Researcher: The target is a Trypanosomal VSG domain containing protein from Sordariomycetes.

Target sequence: MSVSAASIRRQAKDGADFGKCTPTMDFKLGRPGRKATEGTFLPTDKLVAGGQQDALNPNIITNEICNQLTNVCDANEAAKTKCQQAKAKVAAAGVKDASAATIFNSALGF

Starting minibinder: MKFPKKYTFKELEKLAKEMKKNGLEKPGKNFLKILDEISKSGEDSEEDLQALYNQMINDMKRNGLIKE

Folding the sequences together gives this model.
Amino acid sequence: MSVSAASIRRQAKDGADFGKCTPTMDFKLGRPGRKATEGTFLPTDKLVAGGQQDALNPNIITNEICNQLTNVCDANEAAKTKCQQAKAKVAAAGVKDASAATIFNSALGF
Amino acid sequence: MKFPKKYTFKELEKLAKEMKKNGLEKPGKNFLKILDEISKSGEDSEEDLQALYNQMINDMKRNGLIKE
């Protein structure tokens, strides 16, 4: 008698290749032009950041990071998809403190 | 640099819609989602709107919709 069918499970192979870039963001207090108590987000990789200014709203920064995977990083499609998923997780969390950066970076495997 | 100093929420919505209309549908939709979130939270800042505007402009320049 057959046992329950063990279908070959597709290993969730993370084939994400972020190319030339590290797609992380950080949260820091008192960046240039900000009060010492004001925390803002920015991409950590200079290639990703380009001329992007820091933002209070993390969704502005995650949006730029994911766009830059296409524009400058030579990232593959798996990486771009993963980035959109990470962006959505940050948006759903609705937080604007350091945990937003942690959520985004962890979702990308960093 | 010479930037417009008045970035209204409505002008950014219009710009994002123009991006969609002119072949940048996914970037335009993403900008509209961010603008919708900002509208519902009420937690906007002039600096954040400018940062978003600059992203839109840079995307359009990169894709040939506007000149430098």

Modeller: Every structure and outcome here is a computed prediction, with no experiment behind it.

Researcher: Does the binder lose affinity with serine in place of Glu37 and glutamine in place of Ala51?

Modeller: Yes, predicted affinity falls. Ser37 hydrogen-bonds to target Asn59 but gives up glutamate's bond to Asn57 and salt bridge to Lys96. Gln51 leaves target Gln53 for Asp54, Ala55 and Ile60, while binder Asp48 loses hold of target Ala55 and Leu56, perhaps through crowding. The parent sequence, meaning the best design so far, stays unchanged.

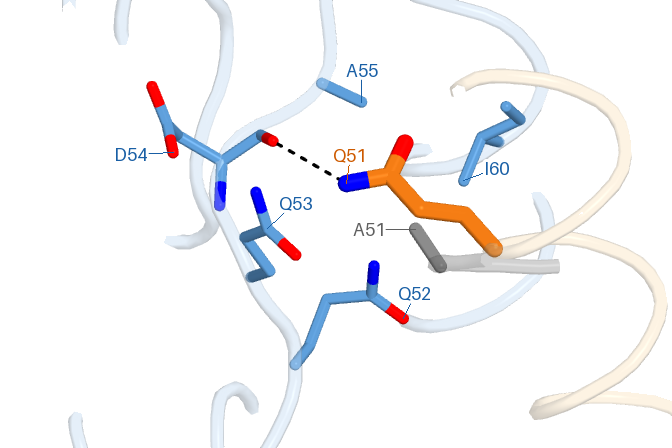
Glutamine (orange) in place of Ala51 (gray), with target Gln53, Asp54, Ala55 and Ile60 (blue). The close-ups each come from a single predicted structure, whose polar contacts are dashed; only those that persist from model to model count as bonds in the text.

Researcher: Does binding survive tyrosine in place of Asn30 intact?

Modeller: No, it is predicted to weaken. Asparagine only brushes the target, whereas tyrosine lies against target Asn63 and Lys87 and bonds to the Asn59 backbone. However, binder Glu37 loses its links to target Asn57 and Lys96, so fitting the ring may cost more than it earns.

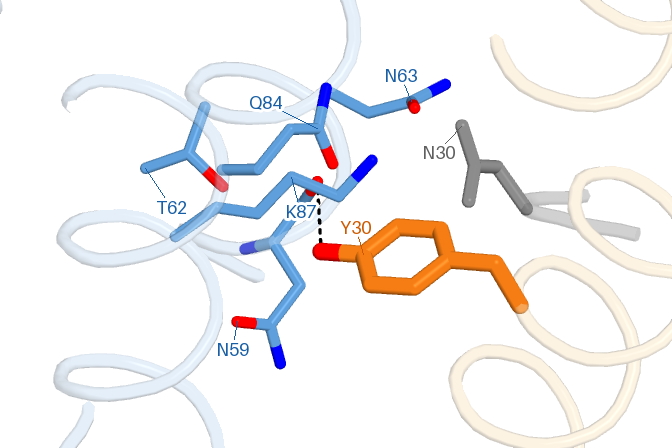
Tyrosine in place of Asn30, with target Asn59, Asn63 and Lys87.

Researcher: Suppose someone put glycine in place of Asp48. Would that be an upgrade?

Modeller: No, a large predicted downgrade. From the binder's third helix, Asp48 nestles against target Ala55, Leu56 and Ile60 and hydrogen-bonds to the backbone of Leu56 and Asn57. Carboxylates suit a loop's exposed backbone NH groups. Glycine offers no side chain and can loosen a helix, and this variant cannot be placed reliably on the target.

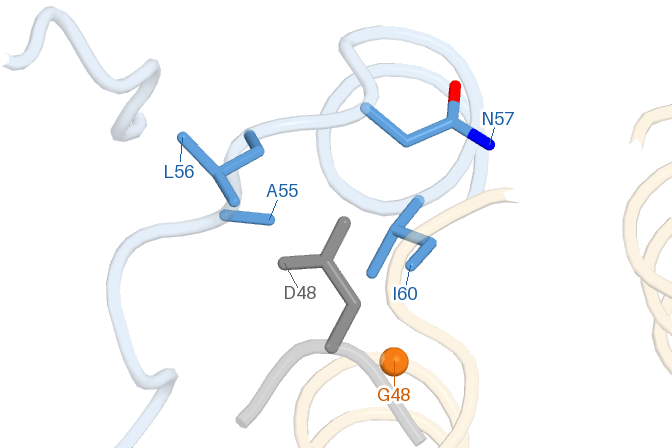
Glycine in place of Asp48, with target Ala55, Leu56, Asn57 and Ile60.

Researcher: How does a variant with valine in place of Ala51, glutamine in place of Asn54 and asparagine in place of Asp59 rank?

Modeller: Below the parent sequence in predicted binding. Val51 still touches target Gln53, but Gln54 drops the hydrogen bond to it, and Asn59 stays peripheral. Binder Glu37 also loses its salt bridge to target Lys96. No single edit can be blamed.

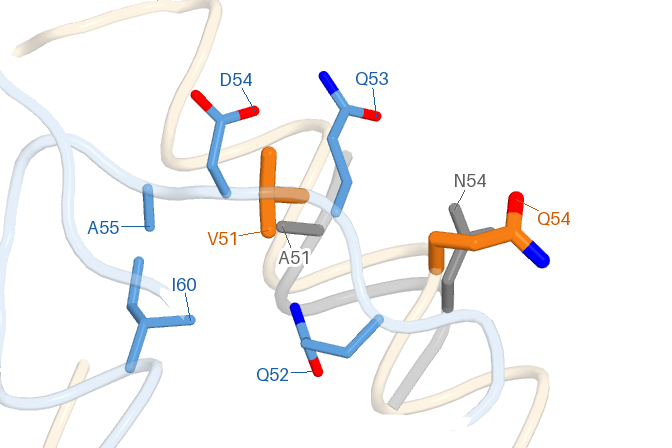
Valine in place of Ala51 and glutamine in place of Asn54, with target Gln52, Gln53 and Asp54.

Researcher: Is binding worse or better with asparagine in place of Asp48 and glutamate in place of Asp59?

Modeller: Worse, as modelled. Asn48 still meets target Ile60 but loses the bonds to the loop backbone, suggesting that aspartate's charge matters as well as its shape. The longer Glu59 reaches target Asn67 and Asn71, apparently without compensating.

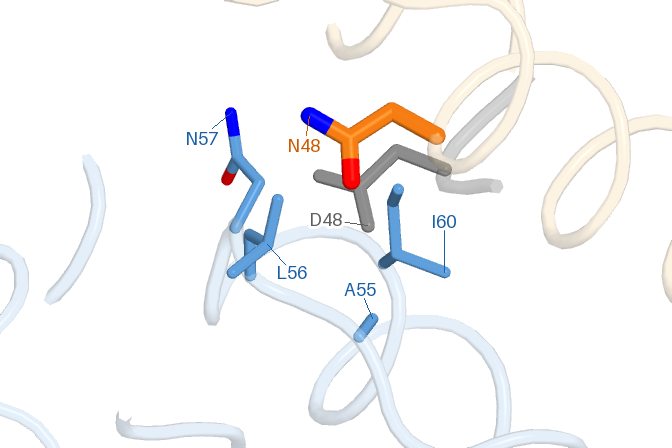
Asparagine in place of Asp48, with target Leu56, Asn57 and Ile60.

Researcher: Explain briefly how asparagine in place of Gln55 changes binding.

Modeller: It boosts predicted binding, and this variant becomes the parent sequence. The shorter amide on the third helix keeps the hydrogen bond to target Gln52 while giving up Ile60, Asn63 and Glu64. Meanwhile binder Ile34 gains contact with target Ile60, and binder Asp59 bonds to target Asn67. A smaller residue may let those other positions settle closer.

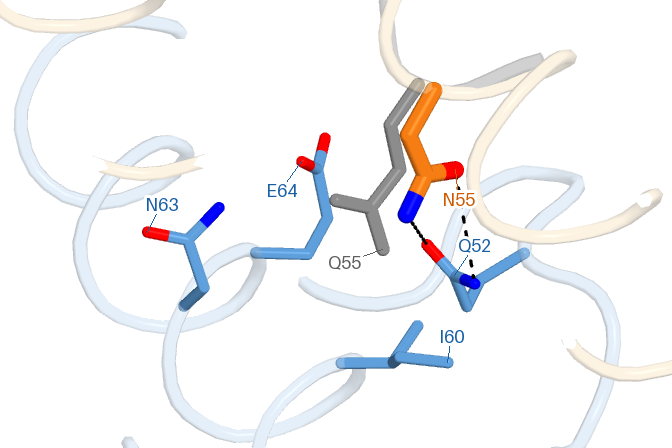
Asparagine in place of Gln55, with target Gln52, Ile60, Asn63 and Glu64.

Researcher: Does a variant with histidine in place of Phe31 and asparagine in place of Asp59 lose affinity?

Modeller: Yes, the predicted loss is large, and no dependable binding arrangement emerges. Asp59 bonds to target Asn67 but lies near the like-charged Glu64, so neutralizing it might seem helpful. Phe31 only grazes target Asn63 and may instead support the binder's fold. The contacts leave the cause unsettled.

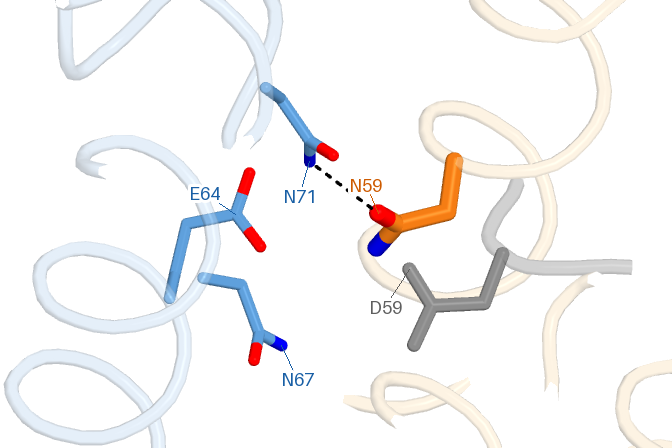
Asparagine in place of Asp59, with target Glu64, Asn67 and Asn71.

Researcher: Does binding survive leucine in place of Ile34, arginine in place of Glu43 and histidine in place of Asn55?

Modeller: No, it weakens sharply in the prediction. Leu34 keeps isoleucine's partners, but Arg43, in a binder loop, replaces the salt bridge to target Lys96 with a like charge. His55 rests against target Gln52, Asn63 and Glu64 without the hydrogen bond to Gln52. Either polar loss could contribute.

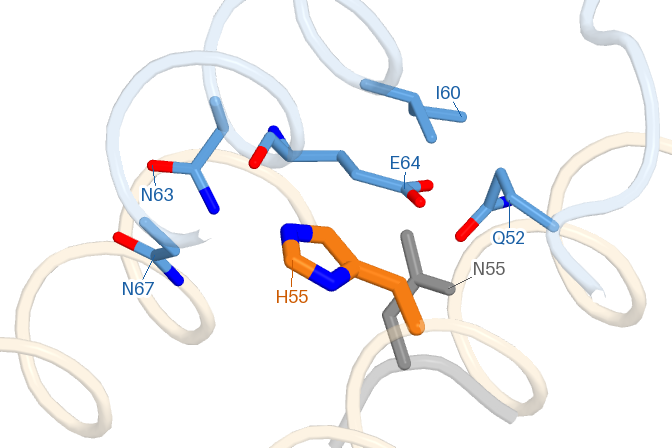
Histidine in place of Asn55, with target Gln52, Asn63 and Glu64.

Researcher: Would lysine in place of Asp48 and aspartate in place of Ala51 be an upgrade?

Modeller: No, a steep computed downgrade, with no trustworthy placement on the target. Lysine cannot accept backbone hydrogen bonds as Asp48 does, and an aspartate one helical turn away evidently fails to rescue the variant.

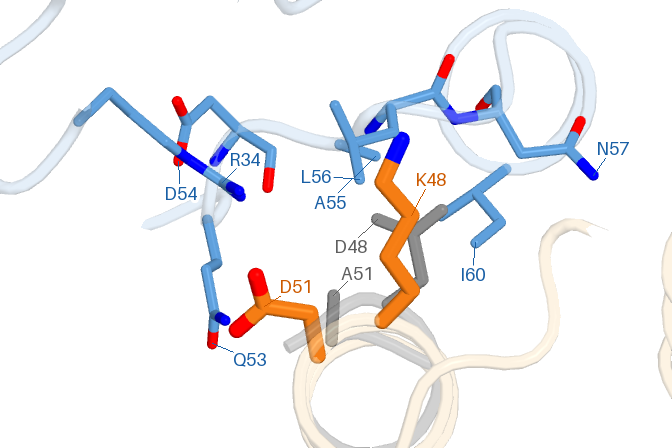
Lysine in place of Asp48 and aspartate in place of Ala51, overlaid on the parent sequence's pose, with target Gln53, Leu56 and Asn57.

Researcher: Where does a variant with leucine in place of Glu47 and threonine in place of both Asn55 and Arg62 rank?

Modeller: Below the parent sequence, by prediction. Leu47 stays against target Arg34 but loses the backbone bond to Gln53. Thr55 trades target Gln52 for Asn63, Glu64 and Asn67, and Thr62 bonds to target Asn71. The salt bridges from binder positions 62 and 43 to target Glu64 and Lys96 disappear, which may outweigh the new bonds.

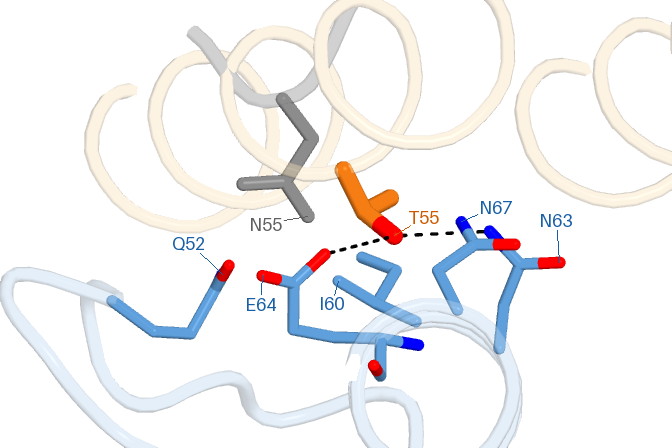
Threonine in place of Asn55, with target Gln52, Asn63, Glu64 and Asn67.

Researcher: Is binding worse or better with leucine in place of Ile38 and methionine in place of Glu43?

Modeller: Far worse, as computed. Leu38, like isoleucine, hardly reaches the target. Met43 lies along target Lys96 but cannot pair with its charge, again suggesting that an acid is useful here. Binder Asp59 also loses its bond to target Asn67.

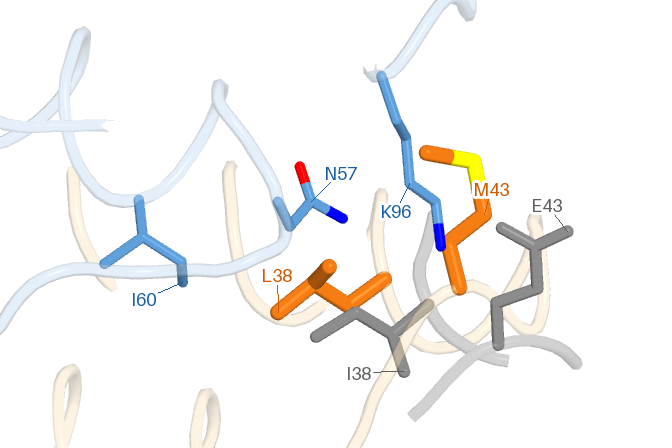
Methionine in place of Glu43 and leucine in place of Ile38, with target Asn57, Ile60 and Lys96.

Researcher: How do serine in place of Glu47, lysine in place of Gln50 and glutamine in place of Ala51 change binding?

Modeller: They erode predicted binding. Gln51 gains hydrogen bonds to target Gln52 and Gln53, but Ser47 only skims target Arg34 and loses the backbone bond to Gln53. Position 50 goes from faint contact to nothing consistent. Added hydrogen bonds evidently do not guarantee improvement.

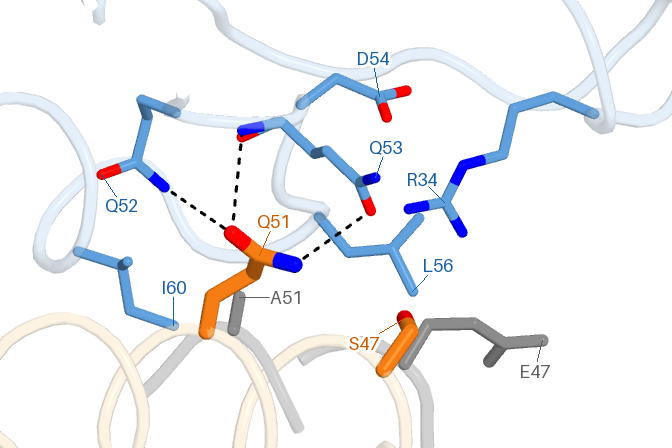
Glutamine in place of Ala51 and serine in place of Glu47, with target Arg34, Gln52 and Gln53.

Researcher: Does a variant with glutamine in place of Glu37 and lysine in place of Ile38 lose affinity?

Modeller: Yes, a large loss is predicted. Gln37 lacks glutamate's hydrogen bond to target Asn57, and Lys38 adds no firm contact. Both edits make the second helix more positive, which plausibly suits the area around target Lys96 poorly.

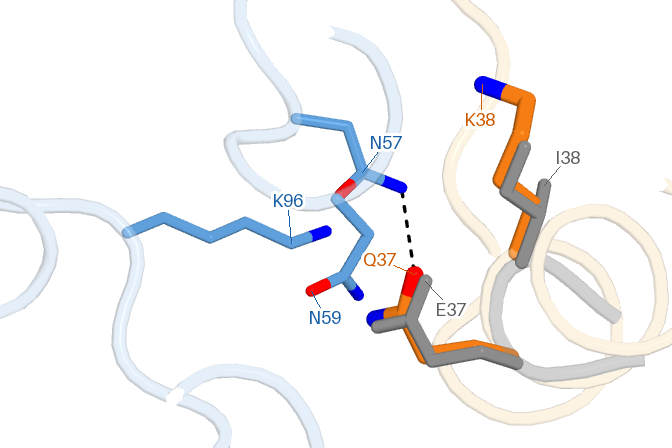
Glutamine in place of Glu37 and lysine in place of Ile38, with target Asn57, Asn59 and Lys96.

Researcher: Does binding stay intact with glutamate in place of Asp48, aspartate in place of Ala51 and lysine in place of Arg62?

Modeller: No, modelled binding weakens greatly, and the binder shifts. Glu48 leaves the loop backbone and pairs with target Lys96, which loses its bridge to binder Glu43. Asp51 pairs with target Arg34, and Lys62 keeps the bridge to target Glu64. Charge alone seems insufficient at position 48, though the other edits cloud that inference.

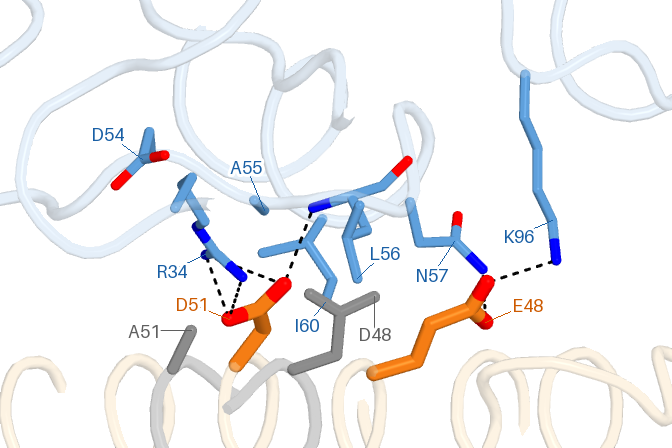
Glutamate in place of Asp48 and aspartate in place of Ala51, with target Arg34, Leu56, Asn57 and Lys96.

Researcher: Suppose someone put phenylalanine in place of Pro27 and serine in place of Glu47. Is that an upgrade?

Modeller: Yes, a predicted upgrade, and both edits enter the parent sequence. Where proline makes no lasting contact, Phe27 lays its ring against Asn67 and Thr70 on the target's helix. Ser47 hydrogen-bonds to target Arg34 and keeps the backbone bond to Gln53, while binder Asn30 gains a bond to target Gln84. Serine also appears in an earlier losing variant, so its own value is uncertain.

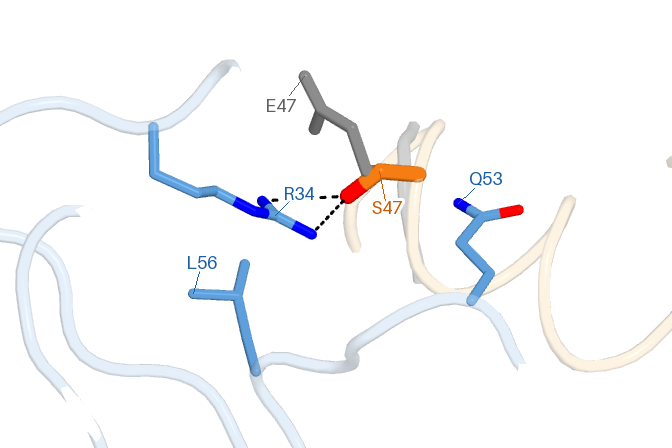
Serine in place of Glu47, with target Arg34, Gln53 and Leu56.

Researcher: How does serine in place of Ile34 rank against this parent sequence?

Modeller: Far below it in predicted binding. Ile34, on the second helix, covers target Ile60 and Asn63, and the small polar serine holds neither. The binder shifts and its Phe27 comes off the target, suggesting that nonpolar contact at position 34 seats this helix.

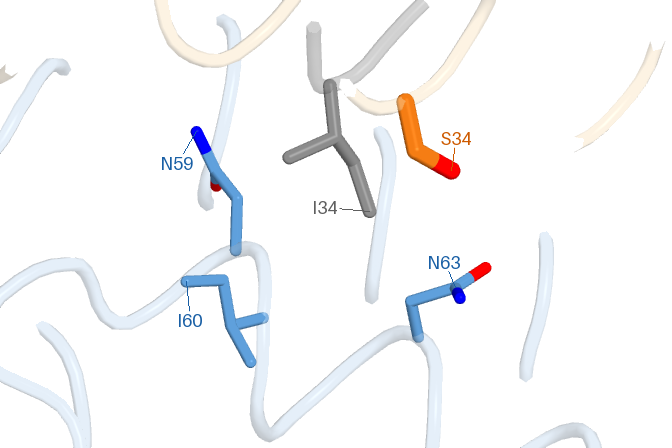
Serine in place of Ile34, with target Asn59, Ile60 and Asn63.

Researcher: Is binding worse or better with valine in place of Ile34, methionine in place of Ile38 and histidine in place of Arg62?

Modeller: Better, as predicted, and all three join the parent sequence. Val34 fits against target Asn59, Ile60 and Asn63, and the longer Met38 reaches target Ile60, plausibly burying it further. His62 keeps target Asn71 but releases Glu64 and Gln68, which now bond to binder Asn58. The credit belongs to the combination.

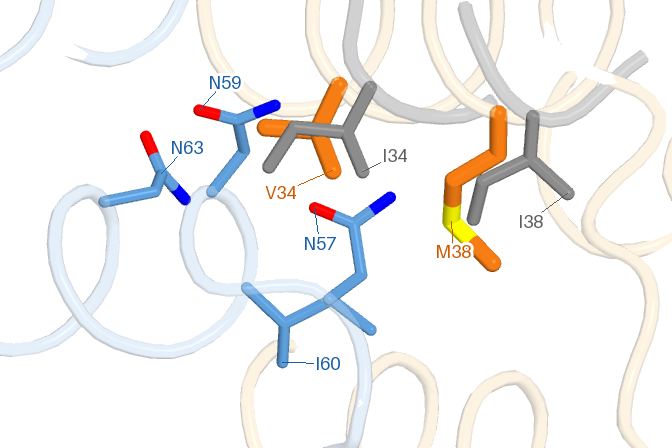
Valine in place of Ile34 and methionine in place of Ile38, with target Asn59, Ile60 and Asn63.

Researcher: Explain how threonine in place of Val34, proline in place of Ser45 and methionine in place of Ser47 change binding.

Modeller: They are expected to erode it. Thr34, valine's size but more polar, loses target Asn63. Pro45 settles onto target Leu56, but Met47 forfeits the bonds to target Arg34 and Gln53. Hydrogen bonds to target Asn57 and Gln52 vanish too.

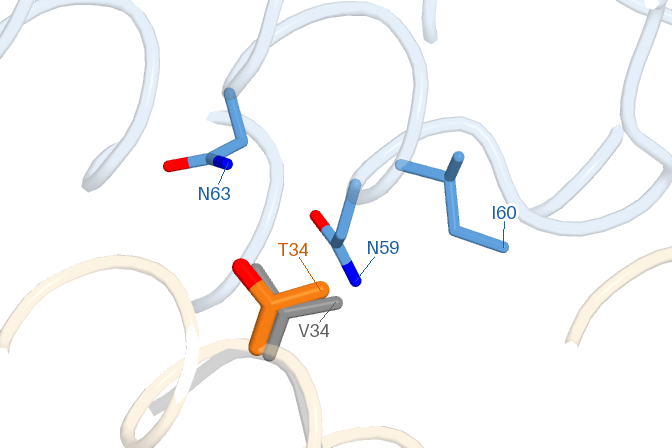
Threonine in place of Val34, with target Asn59, Ile60 and Asn63.

Researcher: Which design is best overall?

Modeller: The one carrying Phe27, Val34, Met38, Ser47, Asn55 and His62. It is predicted to bind far better than the start, with a confidently modelled interface.

Its sequence: MKFPKKYTFKELEKLAKEMKKNGLEKFGKNFLKVLDEMSKSGEDSESDLQALYNNMINDMKHNGLIKE

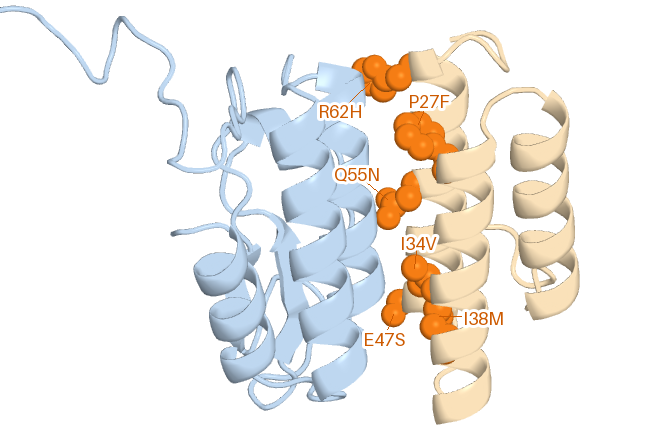
The whole final complex, with the target pale blue, the binder pale orange and side chains that differ from the start as orange spheres.

Researcher: What does this target want from a binder?

Modeller: The predictions favor aspartate at binder position 48, against the backbone of target Leu56 and Asn57; every variant replacing it fares worse. They also favor nonpolar cover for target Ile60, supplied by binder Val34, Met38 and Leu52, with Phe27 extending contact along the target's helix.

Around that center, they favor binder glutamates at 37 and 43 near target Asn57 and Lys96, and compact residues, binder Ala51, Asn54 and Asn55, facing target Gln52 and Gln53. Binder Ser47 bonds to target Arg34, while binder Asn58, Asp59 and His62 meet the target's helix from Glu64 to Asn71.

The predictions disfavor polar residues at binder position 34, tyrosine at 30, larger residues at 51 and added positive charge near target Lys96, although much of that evidence comes from combined edits. They seldom reward new contacts made at the expense of the bonds around target Asn57 and Lys96.